Designing an antibody Fv against kynurenine formamidase

The target, kynurenine formamidase: MRMIDLSHFIEEGMPQYPGQPEIKVERLVEVEKDGYQLTELKYVVHLGTHCDAPAHFIEKGDTIEKLPVDFYSGEAVIVDVPHLPDRLMRPELLEGVDLKEGDIVIFRTGMSKYWREEAYIKEFPYLTEELAHFLVDKKVKAIGLDTISPDPVETEDFPVHHVLLGNKVGIIENLTNLEAIDKKRFLFIALPLKIKGSDGSPVRAVAILE

The starting Fv, numbered sequentially along each chain: VH: QVQLQESGPGLVKPSETLSLTCTVSGFSVGGKVWHWVRQAPGKGLEWLGVILPLGGTLYNTPFTSRLTISVDTSKNQFSLKLSSVTAADTAVYYCARGKVREGFHWGQGTLVTVSS VL: EIVLTQSPDFQSVTPKEKVTITCRASQSVFSFLHWYQQKPDQSPKLLIKHVSTLESGIPSRFSGSGSGTDFTLTINSLEAEDAATYYCQQSNRFPYTFGQGTKLEIK

Predicted complex (target, then binder):
């Protein structure tokens, strides 16, 4: 059994969705000075590698603690996304994929290599509404992205978030290290923190290979 | 129908900060995409930057160190500040409305002259 | 960054002539290409969005065509009021960019 870490560091100065508050990481006490270390974190749950609950965009949608524990975990399939000059991810990306009901679809765009660069925010590919509806119609369990969002940062209405979350299709954003996955299908694990009332959660996302 | 009106000083001294405001009428400034564009006298149009629905900004590369775009929802306005100006920053400044991959609808424009 | 090159830079034209202005992109902008008219001392006015869709209130003598990297604005029977500078603009990728402009004057 191999476990591959698919998560970014959580740290001050990390990339964030444009306009969201910055993370604060404060070491309150130190081993050398105080005999132990204690760290306080203050940040939105949609920062770094994280998952979105329906409550993120859906009025009266389920909050993160109400979802089944395996809502973001299960059998996953990698879908490689080539360079897209128009940045639009269309249903044609799924041609030739033997997609099964309940699959987690991981879109591997290669954007994680730009994590700390302007390109990560300015140039990422995002889903068309047509692709979002296609995934819902195929009864996909969740999607995973190595990008900051399934919608463009200039969106006002977040149409892909609404289509997916409104149909209880989970979203995991800011995955990394997807190039280390050498199989088409694998066990994907992402477990949210049990944050009562939350619209999402940071996760330690992993691939489990045999 | 959205209406856009630029306002601010028409004369700015070199090395100082150019500051403009766009007043939005017809709907709320918040949660929307707003642009600034300029046009030097006798020249073409130059896109300066955009403020995104949650308040994040993207600036054209030459301006990243000098440009600040912000929103004031209480006044239904968005603003431009350009620091360390020179005569090359003399231009008509336009605010503009443009959704994702849409064309622009423009304000009236305001001339700013950078001169001692 | 996507460079848009218009042709011609300047044209002196007679009323009722057909006028063609071209815009060439340094890389594909697909259909995310728009045309503006700017009359002297006025702000730009959106004429055509997404290559060929006429904005509400724009006369039918204006039309747009093209795709990918090569685009054309056509004025089928020029009127005196069409004397202006015309710009193309792409919205495919940030930074958004404009063509350098095409000035039309009446003979």
């Amino acid at each position: 059994m191999r476990m591959i870490d698919l998560s970014h560091f959580i740290e001050e100065g990390m990339p964030q969705y444009p306009g969201q508050p910055e993370i604060k990481v404060e070491r309150l006490v130190e081993v050398e000075k105080d005999g132990y270390q204690l760290t306080e974190l203050k940040y939105v749950v949609h920062l770094g590698t994280h998952c979105d609950a329906p409550a993120h965009f859906i009025e009266k949608g389920d909050t993160i603690e109400k979802l089944p524990v395996d809502f973001y975990s299960g059998e996953a399939v990698i879908v490689d996304v080539p360079h897209l000059p128009d940045r639009l991810m269309r249903p044609e990306l799924l041609e030739g994929v033997d997609l099964k009901e309940g699959d987690i679809v991981i879109f591997r765009t290669g954007m994680s290599k730009y994590w700390r660069e302007e390109a990560y925010i300015k140039e990422f590919p995002y889903l068309t509404e047509e692709l979002a509806h296609f995934l819902v119609d195929k009864k996909v369990k969740a999607i995973g992205l190595d990008t900051i969002s399934p919608d463009p940062v200039e969106t006002e209405d977040f149409p892909v978030h609404h289509v997916l979350l409104g149909n209880k299709v989970g979203i995991i954003e800011n995955l990394t290290n997807l190039e280390a996955i050498d199989k088409k299908r694998f066990l994907f694990i992402a477990l949210p923190l049990k944050i009562k009332g939350s619209d999402g959660s940071p996760v330690r996302a992993v691939a489990i290979l045999e | 129908q959205v209406q856009l009106q630029e306002s601010g000083p028409g004369l700015v001294k070199p090395s100082e900060t150019l500051s403009l405001t766009c007043t939005v009428s017809g709907f709320s400034v918040g949660g929307k995409v707003w642009h600034w564009v300029r046009q030097a006298p006798g020249k073409g149009l130059e896109w300066l930057g955009v403020i995104l629905p949650l308040g994040g900004t993207l600036y054209n590369t030459p301006f990243t160190s000098r440009l600040t775009i912000s929103v004031d929802t209480s006044k239904n306005q968005f603003s431009l500040k350009l620091s360390s100006v020179t005569a090359a920053d003399t231009a008509v400044y336009y605010c503009a409305r443009g959704k994702v991959r849409e064309g622009f609808h423009w304000g009236q424009g305001t001339l700013v002259t950078v001169s001692s | 960054e996507i460079v848009l090159t218009q042709s011609p830079d300047f044209q002196s034209v007679t009323p009722k002539e057909k006028v063609t202005i071209t815009c060439r992109a340094s890389q594909s902008v697909f259909s995310f290409l728009h045309w503006y008219q700017q009359k002297p001392d006025q702000s730009p006015k959106l004429l055509i969005k997404h290559v060929s869709t006429l904005e509400s209130g724009i006369p039918s003598r204006f039309s747009g065509s093209g795709s990918g990297t090569d685009f054309t604005l056509t004025i089928n029977s020029l009127e005196a009021e069409d004397a202006a500078t015309y710009y193309c603009q792409q919205s495919n990728r940030f930074p958004y960019t404009f063509g350098q402009g095409t000035k039309l004057e009446i003979k």

All structures were computer models, and all effects on binding were predicted from them rather than measured.

Round 1. The first replacement was H:L54F (H: and L: mark the binder's heavy and light chains; target residues have no prefix). The leucine, in CDR-H2, rested against Y17 and G19. Predicted affinity was essentially unchanged, so the starting design remained the reference, the best design so far and the basis for the next round. Phenylalanine kept Y17 and exchanged G19 for F158, while H:P53 lost contact with E154. The gains and losses may have cancelled.

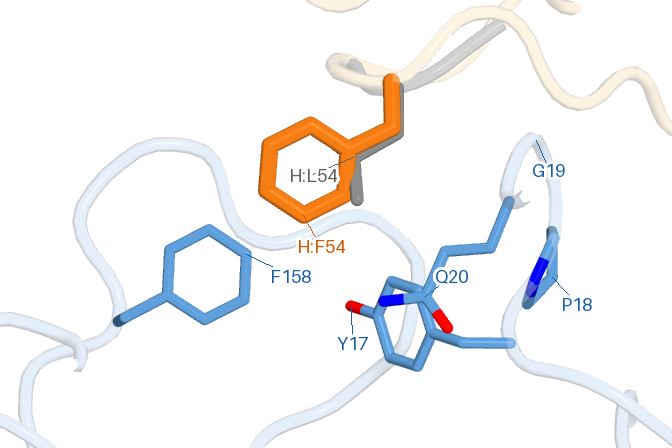
H:L54F near Y17, G19 and F158, with the old side chain in gray, the new one in orange and target residues in blue. Only one of the repeated predictions is pictured each time, with dashes for its possible hydrogen bonds; the text follows the consensus of the predictions, so the two can differ.

Round 2. H:L54K put a flexible, positively charged side chain in place of the same leucine beside Y17 and G19. The variant scored about level with the reference and was set aside. Lysine also lay against Y17 and F158, and H:K99 picked up E156. Its long hydrocarbon stem probably stood in for the leucine.

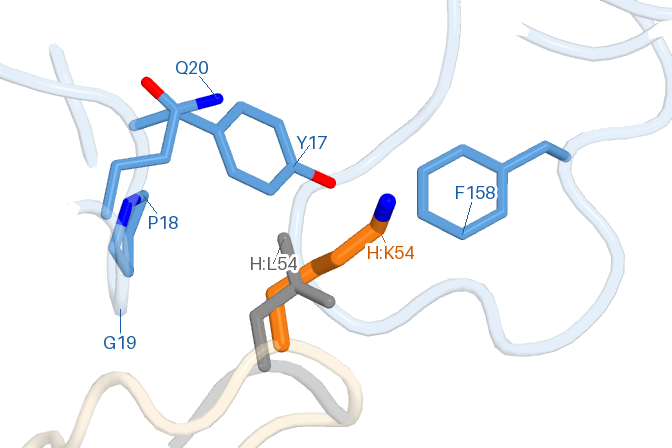
H:L54K with Y17, G19 and F158 of the target.

Round 3. Further along CDR-H2, H:L58H replaced a leucine that leaned on K122. The modelled interface deteriorated. Histidine still touched K122, but H:L52 lost P18 and V153, and H:V33 lost E154. The more polar ring may have unsettled the neighboring packing, at a cost that new H:K99 contacts, including a salt bridge to D157, did not repay.

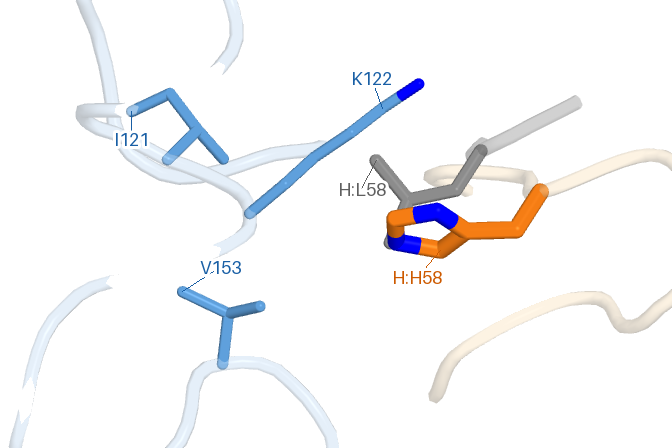
H:L58H beside I121, K122 and V153.

Round 4. H:G56F added an aromatic ring to a CDR-H2 glycine that only grazed P18 and G19. This was predicted to diminish binding. The ring reached Y17, P18, I121 and V153, and other residues gained contacts too, but H:V33 lost E154, H:L52 lost P18 and H:L54 lost G19. Making room for the ring may have spoiled a fit worth more than the added surface.

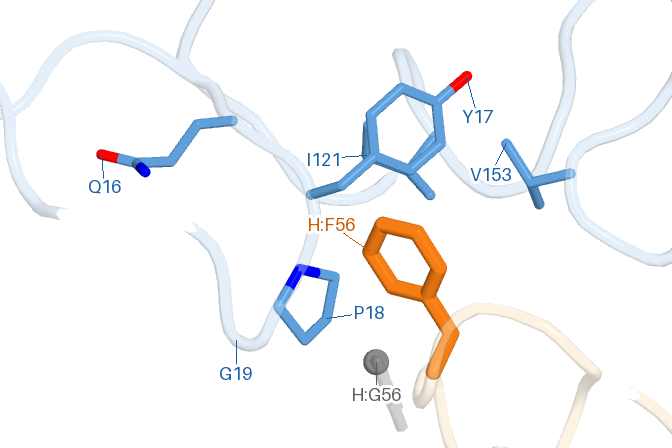
H:G56F among Y17, P18, I121 and V153.

Round 5. In CDR-L3, L:F94Y added a hydroxyl to a phenylalanine lying against E154. The modelled interface improved, and this design became the reference. Tyrosine preserved the packing and formed a hydrogen bond to E154, while H:V100 gained contact with P152. The likely advantage was that an already well-placed ring now offered a donor to an acidic residue, with little extra bulk.

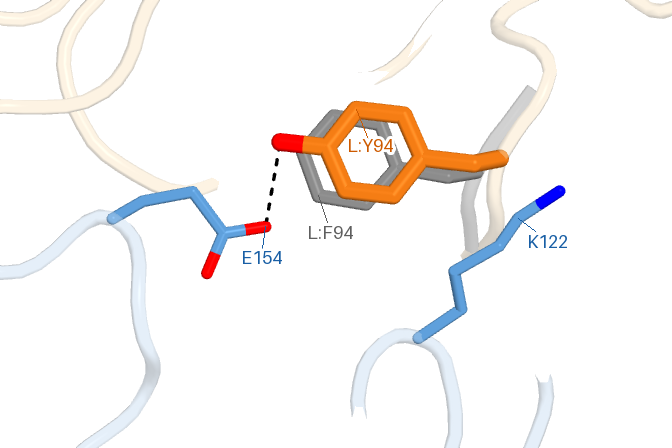
L:F94Y next to K122 and E154.

Round 6. H:G55T introduced a branched side chain at another CDR-H2 glycine, which made only glancing contact with G19. Predicted affinity was far lower. Threonine touched G19 just as faintly, so the contacts did not explain the drop. Glycine can adopt backbone angles that are unfavorable for other residues, and the loop may have depended on that freedom.

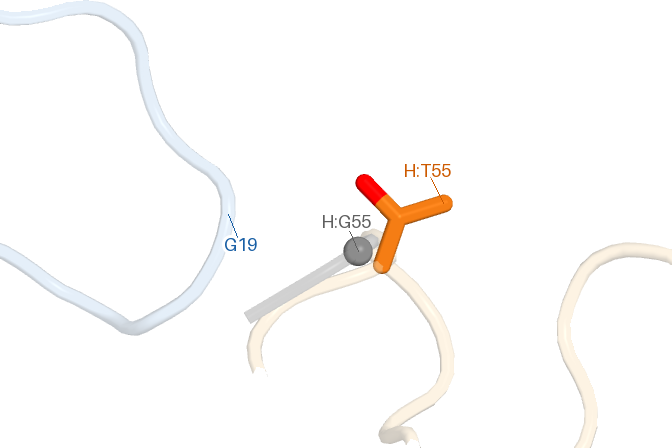
H:G55T and the target's G19.

Round 7. H:L54S exchanged the leucine on Y17 and G19 for a small, polar serine. It scored far below the reference. The variant could not be placed reliably on the target, leaving its contacts unknown. Since phenylalanine and lysine had been tolerated, serine plausibly offered too little nonpolar surface to cover Y17.

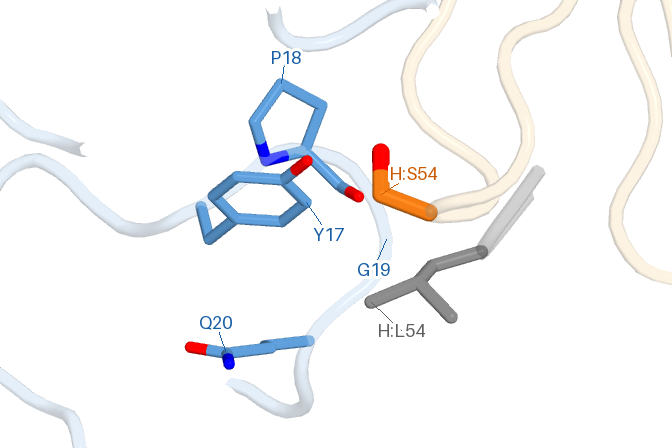
H:L54S overlaid on the reference pose, near Y17, P18, G19 and Q20.

Round 8. H:R101Q removed a positive charge from CDR-H3. The arginine hydrogen-bonded to Y126 and the backbone of D86, but also sat near the similarly charged R87. The replacement was expected to hurt binding. Glutamine kept the bond to Y126 and ended the charge pairing with R87, but lost the bond to D86. Arginine's reach to that backbone apparently outweighed any repulsion.

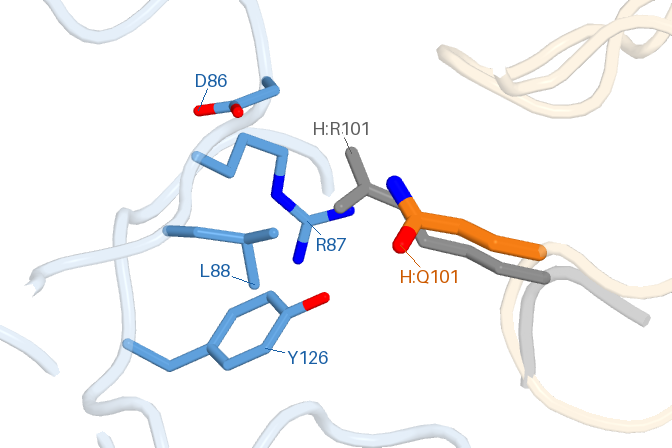
H:R101Q with D86, R87 and Y126.

Round 9. H:G55Q placed a long, polar side chain at the glycine that brushed G19. The modelled interface deteriorated sharply, and glutamine found no consistent partner on the target. With threonine and glutamine both costly despite their different shapes, a need for glycine's flexibility or small size became more plausible.

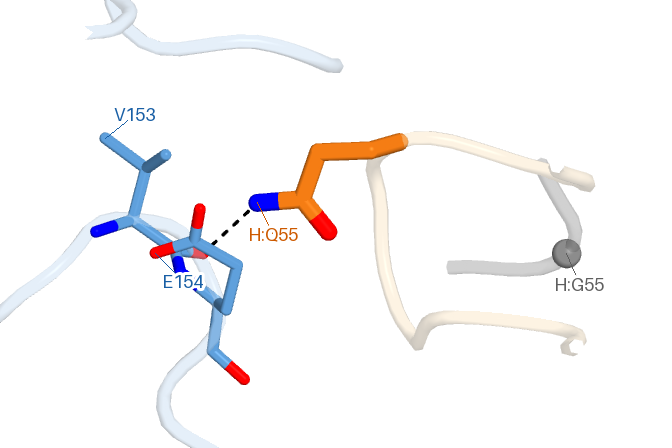
H:G55Q with V153 and E154, the earlier binder overlaid on the variant's pose.

Round 10. H:L52G removed a CDR-H2 side chain nestled against P18, V153 and E154. It was predicted to diminish binding greatly. Glycine made no lasting contact with the target. Elsewhere, H:K99 gained E156 and a salt bridge to D157, and L:N92 formed a backbone hydrogen bond with R87, but these seemingly could not make up for the missing hydrophobic packing.

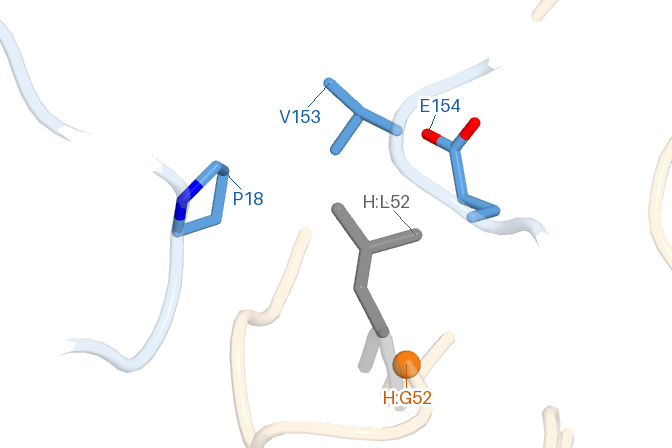
H:L52G facing P18, V153 and E154.

Round 11. L:Y94W enlarged the ring at the tyrosine that both touched and hydrogen-bonded to E154. Predicted affinity held roughly steady, and the reference kept its tyrosine. Tryptophan stayed against E154 without the hydrogen bond and extended to K122. Its broader surface may have compensated for the lost polar interaction.

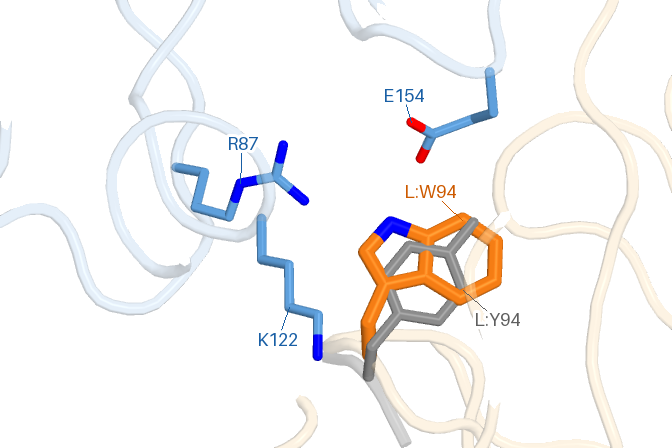
L:Y94W alongside R87, K122 and E154.

Round 12. In CDR-H3, H:K99Y replaced a lysine that scarcely reached E156. The variant scored about the same as the reference and was not carried forward. Tyrosine settled against T155 and E156 and hydrogen-bonded to D157 and the E156 backbone, while H:V100 lost P152. That loss, or the cost of stripping water from polar groups, may have offset the new bonds.

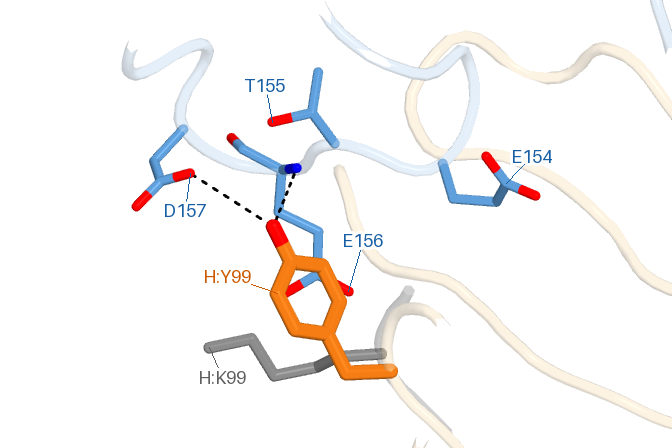
H:K99Y by T155, E156 and D157.

Round 13. H:L54Y brought a tyrosine to the leucine's place against Y17 and G19. Predicted affinity was lower. The ring lay only on F158, and H:R101 lost its hydrogen bond to Y126. Both tolerated replacements here, phenylalanine and lysine, had reached F158 while holding on to Y17, which suggested that Y17 was the contact that mattered.

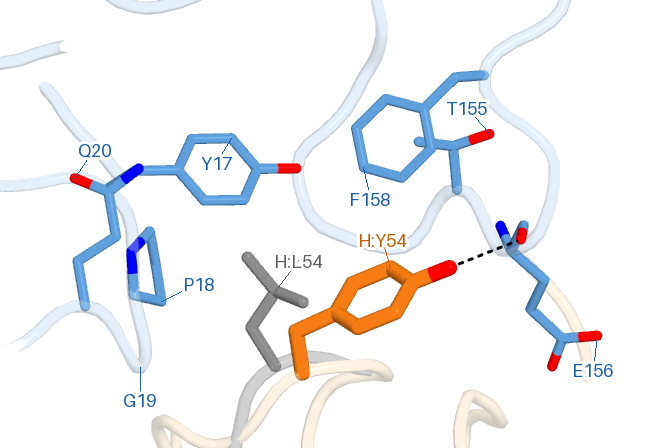
H:L54Y shown with Y17, G19 and F158.

Round 14. H:L58F substituted phenylalanine for the CDR-H2 leucine resting on K122. This was predicted to boost binding, and it joined L:F94Y in the new reference. The ring kept K122 and spread onto P18, I121 and V153, while L:N92 gained a backbone hydrogen bond with R87. Given the result with histidine, this largely hydrophobic patch seemed to favor a larger, nonpolar ring.

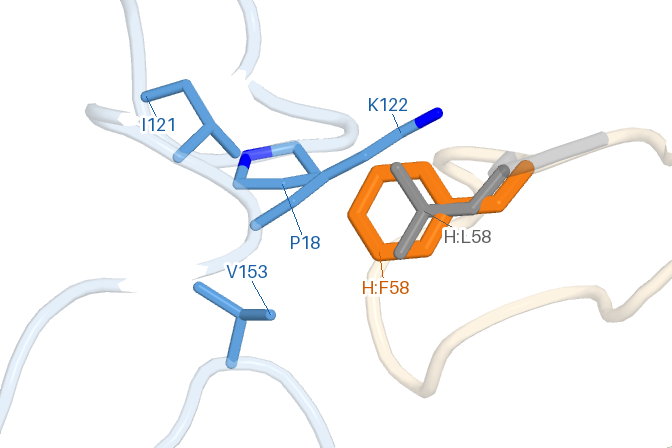
H:L58F amid P18, I121, K122 and V153.

Round 15. H:V33L lengthened a CDR-H1 valine that touched E154 and E156 and made a backbone hydrogen bond with E156. The change was expected neither to help nor to hurt appreciably, so valine stayed. Leucine retained E154 and the hydrogen bond but no longer packed against E156. In addition, H:L52 lost V153, H:L54 lost G19 and H:V100 lost P152. The contacts did not explain why these losses cost so little.

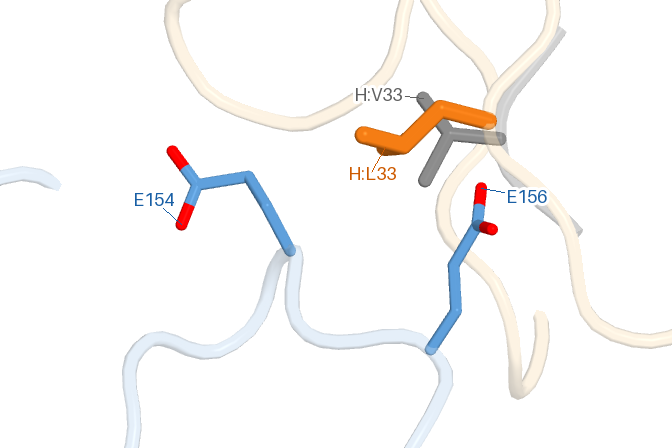
H:V33L beside E154 and E156.

Round 16. H:V33Y set an aromatic ring in place of the same valine on E154 and E156. Predicted affinity fell steeply, and no dependable binding arrangement emerged. Because leucine had been accommodated, the likeliest reading was that the larger, more rigid tyrosine exceeded the available space.

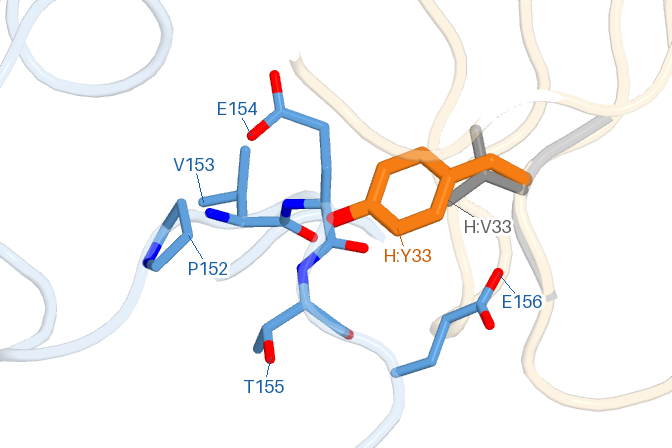
H:V33Y overlaid on the reference pose, along the target stretch from P152 to E156.

Round 17. In CDR-H3, H:V100H replaced a valine that sat against P152 and E154. The variant scored above the reference and took its place. Histidine preserved that packing and added hydrogen bonds to Y126 and E154, while H:K99 came into contact with E156. Its ring nitrogens probably satisfied polar groups that valine had no means of bonding to.

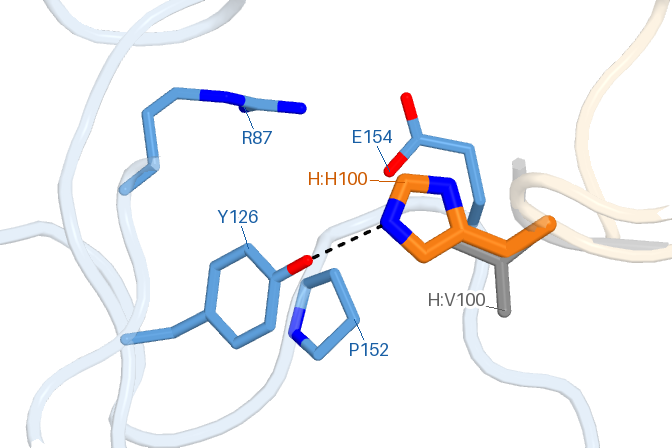
H:V100H with Y126, P152 and E154.

The best design combined L:F94Y, H:L58F and H:V100H. It scored far above the starting Fv, and its interface was modelled with confidence.

Its sequence: VH: QVQLQESGPGLVKPSETLSLTCTVSGFSVGGKVWHWVRQAPGKGLEWLGVILPLGGTFYNTPFTSRLTISVDTSKNQFSLKLSSVTAADTAVYYCARGKHREGFHWGQGTLVTVSS VL: EIVLTQSPDFQSVTPKEKVTITCRASQSVFSFLHWYQQKPDQSPKLLIKHVSTLESGIPSRFSGSGSGTDFTLTINSLEAEDAATYYCQQSNRYPYTFGQGTKLEIK

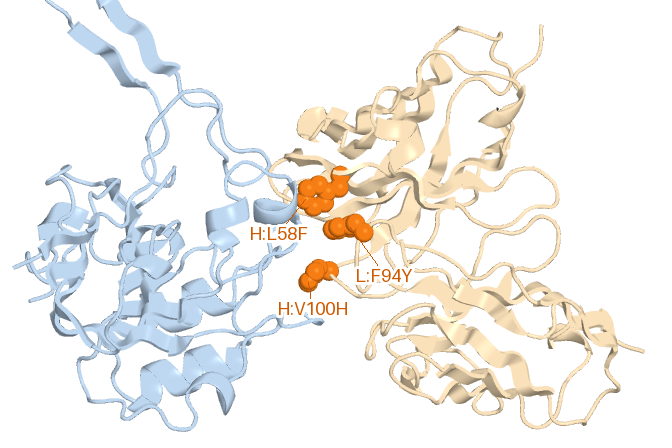
The final complex, with the target in pale blue, the binder in pale orange and the side chains from L:F94Y, H:L58F and H:V100H as orange spheres.

The predictions favored a binder centered on the target loop from P152 to E156. Around E154, they rewarded side chains that kept their packing while adding hydrogen bonds, as H:H100 and L:Y94 did, although tryptophan served about equally well at L:94. E156 was held by a salt bridge from H:R97 and by contacts with H:K32, H:V33, H:P53 and H:K99. Position H:33 suited a modest aliphatic residue, either valine or leucine.

Beside that acidic center, the models favored nonpolar packing from CDR-H2: leucine at H:52 against P18 and V153, phenylalanine at H:58 against I121, K122 and V153, and a side chain at H:54 able to stay on Y17. At the loop from P85 to R87, arginine was preferred to glutamine at H:101 despite the nearby positive charge. L:F30 and L:R93 also engaged this loop, though neither was varied.

The changes to avoid, by these predictions, were adding side chains at H:G55 or H:G56, removing the one at H:52, and placing serine or tyrosine at H:54, histidine at H:58 or tyrosine at H:33. Extra contacts alone were a poor guide, and each replacement that raised predicted affinity kept what the old residue touched and built on it.